Nanobody mutations against a winged helix domain-containing protein

The target, a winged helix domain-containing protein from Paracoccaceae: MGKPQTWDRVIWTQISTDGTIGKFTTTAGETWALRALIAAGNEGLRPTDGAEGRFALLVEKLRALGVQIDSTSQAAGANVRTGFRLMGTVERFR

The starting nanobody, numbered sequentially like the target: QVQLQESGGGLVQAGGSLRLSCAASGRTFSSRAMGWFRQAPGKEREFVATISPRGIAEYYTDSVKGRFTISRDNAKNTVYLQMNSLKPDDTAVYYCAALSRLNTVSTKEEEYAYWGQGTQVTVSS

Predicted structure:
């Protein structure tokens, strides 16, 4: 069997909050998570039950590429729900 | 446990090009982000560029974007900085550095634990 196909990968640019300029490549899962964060905008998103672990894993993979993602906590009684918000500016390179 | 040695610095005219190399020791090179930093006389050291362990993410300070290119050859344990369209403001001692944590990338100087001795780049007008 061959190697993974390169058409599954997407190239992005990031202008970080400190003005640094990056280029990075995402896998299909990372792309899905990044698009969700872009769509959520400044409000960010808080994954619902059943998706929290998978989404958090993809966020960590994006952070390992240098993508700036803040975590937020919101207490709801005894529970704490983690939200994620994309910082800086991220755009598809092509 | 990681030793870094820069080379390739020198004197060059404005508009010229120069390529810096950094040879690294150690078995973890392919798992470490590598960066270039620079320090001009009388100024604080500043971030220039970094590249992720597998080379799939690159970050640059805005003043060098489009002129400088960071790259790596993991088979040779070497990282490079290709510097084109050099300006007098690029004059500095350039340092190669390796990130403390494995399998990630950072532009923050304080997250780099291993440093070379530096190589002088002087750009004349």

All structures and binding effects described here are predicted by computation rather than measured in a laboratory.

1. Tyr59→His changes CDR2, a binding loop of the nanobody. Tyr59 lies against target Gly22, Leu65 and Gly66 and hydrogen-bonds to the backbone of Leu65 and Gly66. For binding, is this variant an upgrade or a downgrade on the parent, meaning the best design so far? Prediction: a large downgrade. The variant has no reliable docked position. Histidine is aromatic and polar, but probably too short to reach the backbone as tyrosine's hydroxyl can.

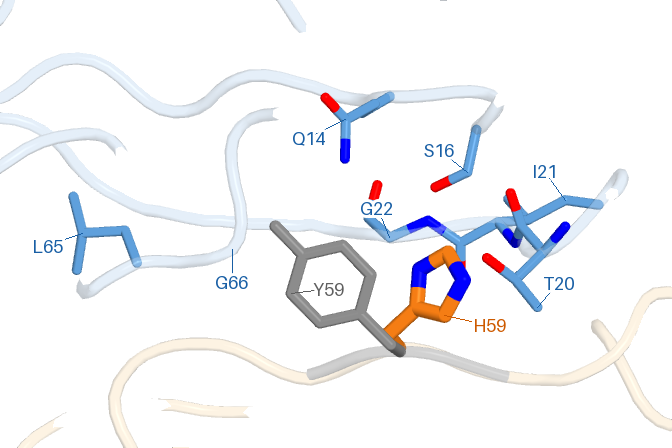
Tyr59→His overlaid on the parent's pose near target Gly22, Leu65 and Gly66, with the old side chain gray, the new one orange and target residues blue. Each close-up shows one of several predicted models, with close polar atoms joined by dashes; only those that persist from model to model count as bonds in the text.

2. Thr104→Ile alters a residue in the nanobody's CDR3 that rests on Ala64, in a target helix. Does this strengthen or weaken the complex? Prediction: it weakens it greatly, leaving the binding geometry uncertain. Isoleucine keeps threonine's branched shape but is larger and lacks the hydroxyl, so size or polarity may matter here.

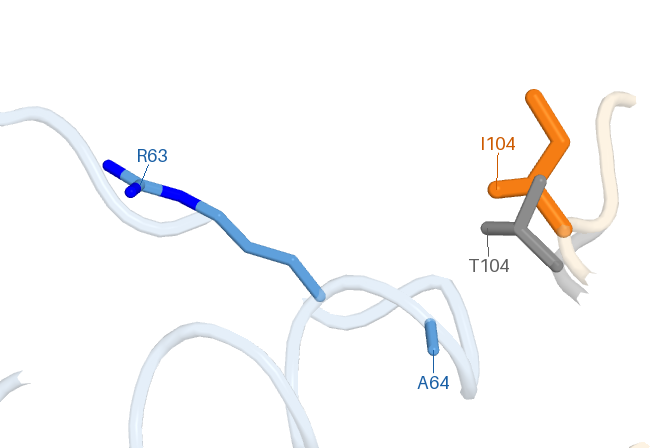
Thr104→Ile beside target Arg63 and Ala64.

3. Ala57→Gly removes the CDR2 methyl group that touches target Phe24 and Leu65. Where does this variant stand relative to the parent in binding? Prediction: far behind, with no convincing placement on the target. Glycine probably leaves a gap against these hydrophobic residues and may also loosen the loop.

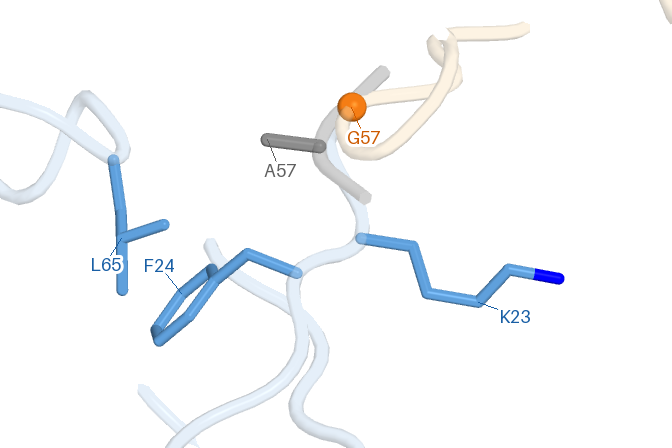
Ala57→Gly near target Lys23, Phe24 and Leu65.

4. Glu58→Met + Val105→Ile changes both CDR2 and CDR3. Glu58 makes a backbone-to-backbone hydrogen bond with target Lys23, and Val105 contacts target Leu65. Is the pair an upgrade or a downgrade for binding? Prediction: a steep downgrade, without a trustworthy model of the complex. One mutation removes a negative charge and the other adds hydrophobic bulk, and this variant alone cannot separate their effects.

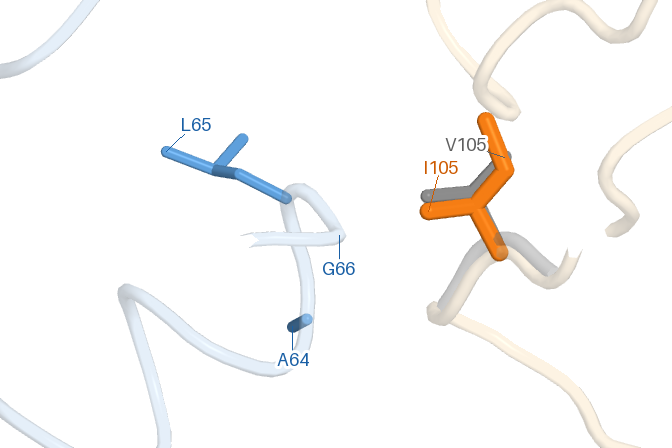
Val105→Ile overlaid on the parent's pose, with target Ala64, Leu65 and Gly66.

5. Tyr59→Ser puts a small side chain in place of the nanobody ring that spans target Gly22, Leu65 and Gly66. Does it strengthen or weaken the complex? Prediction: it weakens it sharply, and no clear binding mode emerges. Serine has a hydroxyl too, but holds it close to its own backbone, presumably beyond reach of tyrosine's partners.

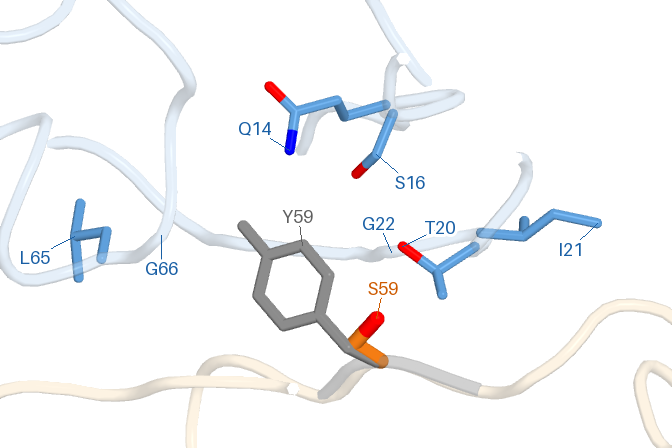
Tyr59→Ser superimposed on the parent's pose, near target Gly22, Leu65 and Gly66.

6. Thr104→Phe brings an aromatic ring to the nanobody's contact with target Ala64. Does the variant bind ahead of or behind the parent? Prediction: far behind. It cannot be placed with confidence. A rigid ring may be too bulky beside the helix, and it offers no substitute for threonine's hydroxyl.

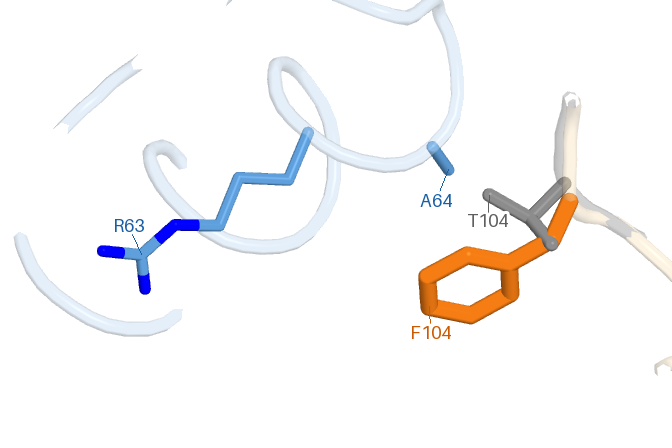
Thr104→Phe overlaid on the parent's pose, beside target Arg63 and Ala64.

7. Thr104→Gly strips away the CDR3 side chain that meets target Ala64. For binding, is this an upgrade or a downgrade? Prediction: a large downgrade, with no dependable docking. Crowding therefore seems unlikely to be the whole story at this position. Threonine probably contributes something of its own, through contact or by steadying the loop.

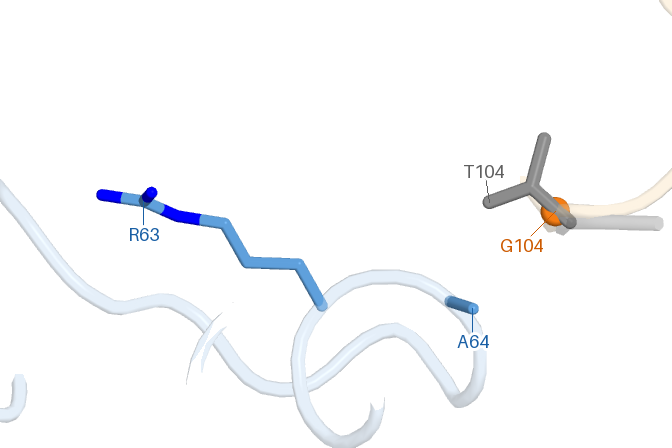
Thr104→Gly superimposed on the parent's pose, with target Arg63 and Ala64.

8. Ala57→Leu + Tyr59→Ala enlarges one CDR2 side chain and shrinks another. Ala57 touches target Phe24 and Leu65, while Tyr59 contacts Gly22 and hydrogen-bonds to Leu65 and Gly66. Does the pair strengthen or weaken the complex? Prediction: it weakens it severely, leaving the arrangement of the two proteins unresolved. Losing tyrosine could be enough to explain this, so the variant says little about leucine at 57.

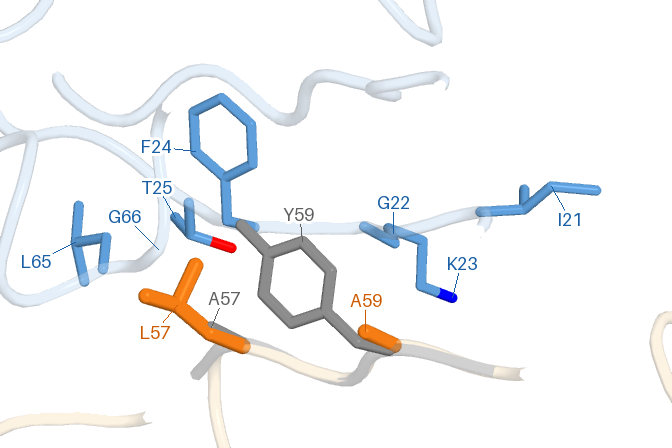
Ala57→Leu + Tyr59→Ala overlaid on the parent's pose, near target Gly22, Phe24, Leu65 and Gly66.

9. Tyr59→Leu offers a purely hydrophobic side chain where the nanobody's tyrosine meets target Gly22, Leu65 and Gly66. Where does it stand against the parent in binding? Prediction: far behind, with no credible bound position. Leucine might suit target Leu65 chemically, but it lacks both the flat ring and a side-chain hydrogen-bond donor.

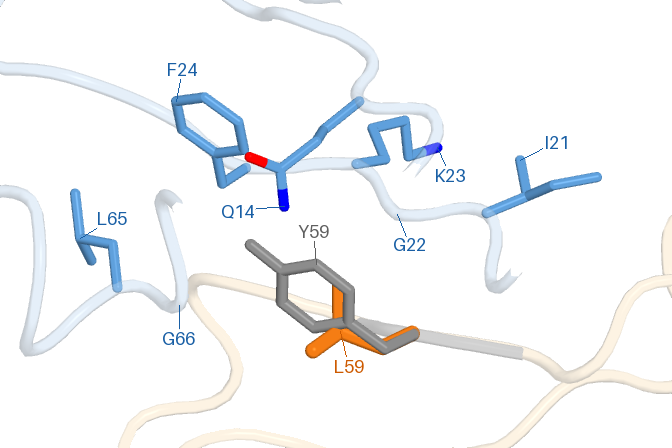
Tyr59→Leu superimposed on the parent's pose, near target Gly22, Phe24, Leu65 and Gly66.

10. Tyr59→Ile places a side chain that branches near the backbone at the same CDR2 site, facing target Gly22, Leu65 and Gly66. Is it an upgrade or a downgrade for binding? Prediction: a major downgrade, and the docking is again uncertain. Glycines leave the target's backbone exposed, a surface that probably suits a flat ring with a polar tip better than a branched hydrocarbon.

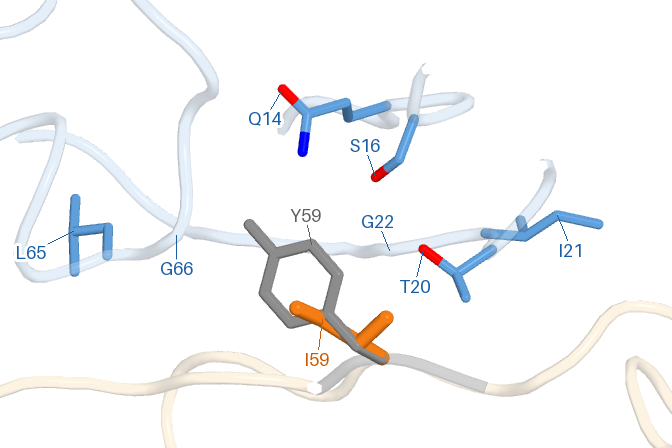
Tyr59→Ile overlaid on the parent's pose, near target Gly22, Leu65 and Gly66.

11. Thr104→Leu lengthens the CDR3 side chain resting on target Ala64 and makes it nonpolar. Does this strengthen or weaken the complex? Prediction: it weakens it greatly, with no well-defined fit. Taken with isoleucine, phenylalanine and glycine, this suggests a need for threonine's compact size, its hydroxyl or both, although no hydrogen bond from it to the target is seen.

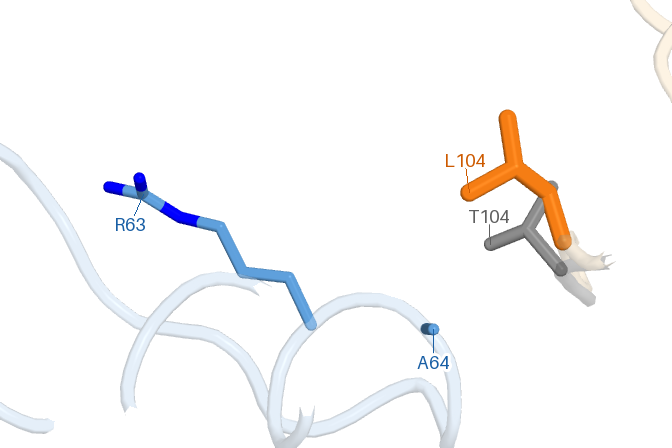
Thr104→Leu superimposed on the parent's pose, beside target Arg63 and Ala64.

12. Tyr59→Arg + Thr104→Gln installs long polar side chains in the nanobody. Tyr59 contacts target Gly22, Leu65 and Gly66, and Thr104 contacts Ala64. Where does this variant stand relative to the parent in binding? Prediction: far behind, without a reliable placement. Both new residues can donate hydrogen bonds, but their flexible chains may not reproduce the original shapes. Either mutation, or both, could be responsible.

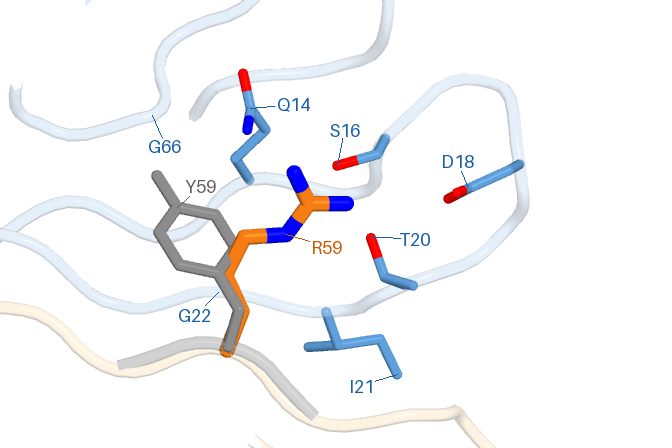
Tyr59→Arg overlaid on the parent's pose, near target Asp18, Gly22 and Gly66.

13. Val105→Ile, on its own, adds one carbon to the CDR3 side chain touching target Leu65. For binding, is it an upgrade or a downgrade? Prediction: an upgrade, and this variant becomes the parent. Ile105 keeps the contact with Leu65, probably filling the space a little more fully while preserving valine's branching. This points to Glu58→Met as the likely problem in variant 4.

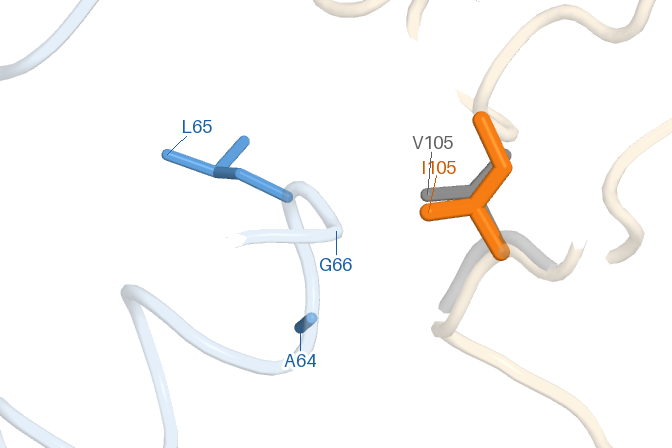
Val105→Ile beside target Ala64, Leu65 and Gly66.

14. Arg54→Lys exchanges one positive residue for another at a CDR2 position with no lasting target contact. Does it strengthen or weaken the complex? Prediction: it strengthens it, and Lys54 is carried forward alongside Ile105. The lysine makes no persistent contact either, so the interface contacts do not explain the gain.

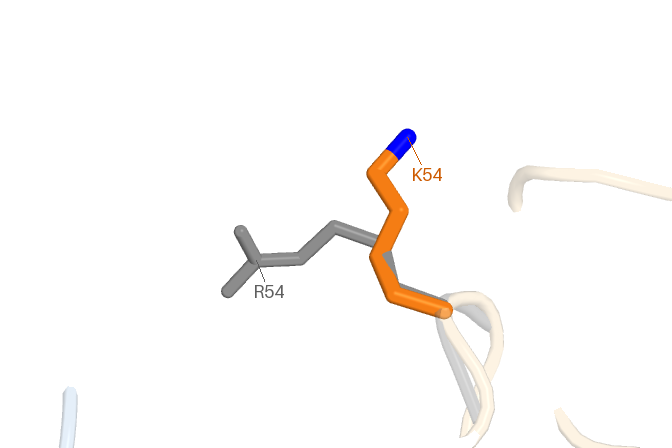
Arg54→Lys, with no target residue close enough to be drawn.

15. Glu58→Met, without a second mutation, replaces the acidic CDR2 residue whose backbone bonds to that of target Lys23. Where does the variant stand against the parent in binding? Prediction: far behind, with no convincing complex, so the parent stays. Methionine can make the same backbone bond in principle, which implicates the side chain. Glutamate's negative charge probably complements the positive Lys23.

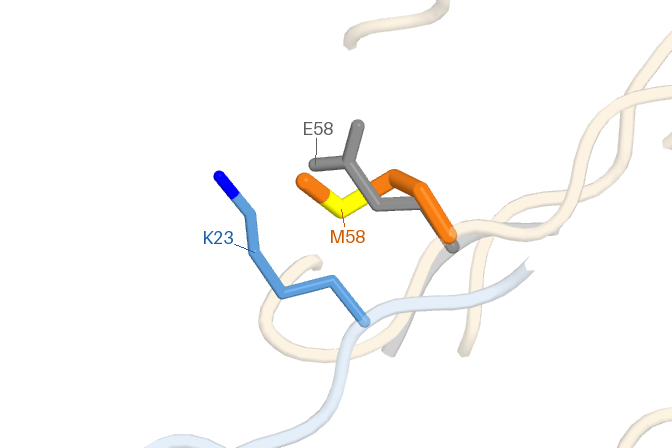
Glu58→Met superimposed on the parent's pose, beside target Lys23.

16. Met34→Ile + Ile56→Asn changes CDR1 and CDR2. Met34 has no regular contact with the target, while Ile56 leans on target Leu65 and shares a backbone hydrogen bond with Thr25. Is the pair an upgrade or a downgrade for binding? Prediction: an upgrade, and both mutations are kept. Asn56 retains the backbone bond but gives up the Leu65 contact, and Ile34 stays out of the interface. Nanobody Glu58 now also nestles against target Lys23. CDR2 may sit more comfortably along the target strand, but neither mutation can be credited individually.

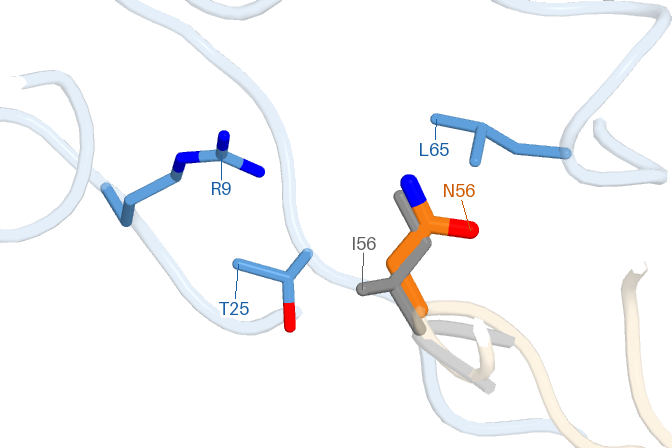
Ile56→Asn near target Arg9, Thr25 and Leu65.

The best design overall carries Met34→Ile + Arg54→Lys + Ile56→Asn + Val105→Ile. It is predicted to bind far better than the starting nanobody, and its interface is modelled with confidence.

Its sequence: QVQLQESGGGLVQAGGSLRLSCAASGRTFSSRAIGWFRQAPGKEREFVATISPKGNAEYYTDSVKGRFTISRDNAKNTVYLQMNSLKPDDTAVYYCAALSRLNTISTKEEEYAYWGQGTQVTVSS

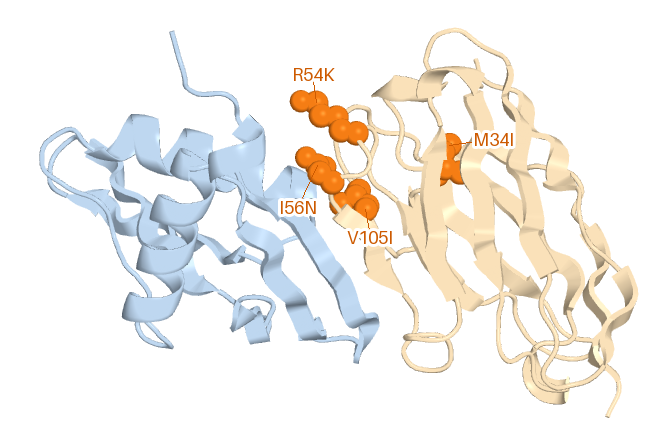
The whole final complex, with the target pale blue, the nanobody pale orange and the side chains that differ from the start shown as orange spheres.

The predictions favor a binder that pairs with the target's strand and covers the neighboring helix end. Along the strand, nanobody Asn56, Glu58 and Tyr60 make backbone hydrogen bonds with target Thr25, Lys23 and Ile21, respectively. Glu58 also forms a salt bridge with Lys23 in the final model, supporting an acidic side chain there. Nanobody Phe47 and Thr107 contact target Thr20, and Asp62 and Lys65 contact Ile21, though their side-chain preferences are untested.

Around the helix end, the predictions favor tyrosine at nanobody position 59, with its ring against target Gly22, Leu65 and Gly66 and its hydroxyl available to the backbone. They also favor alanine at 57 against target Phe24 and Leu65, the compact, polar threonine at 104 against Ala64, and isoleucine over valine at 105 against Leu65. Position 56 can do without a hydrophobic side chain, at least alongside Ile34. The changes to avoid, on these predictions, are replacing Tyr59, trimming Ala57 to glycine, exchanging Glu58 for a nonpolar residue such as methionine, and giving position 104 either a larger hydrophobic side chain or none.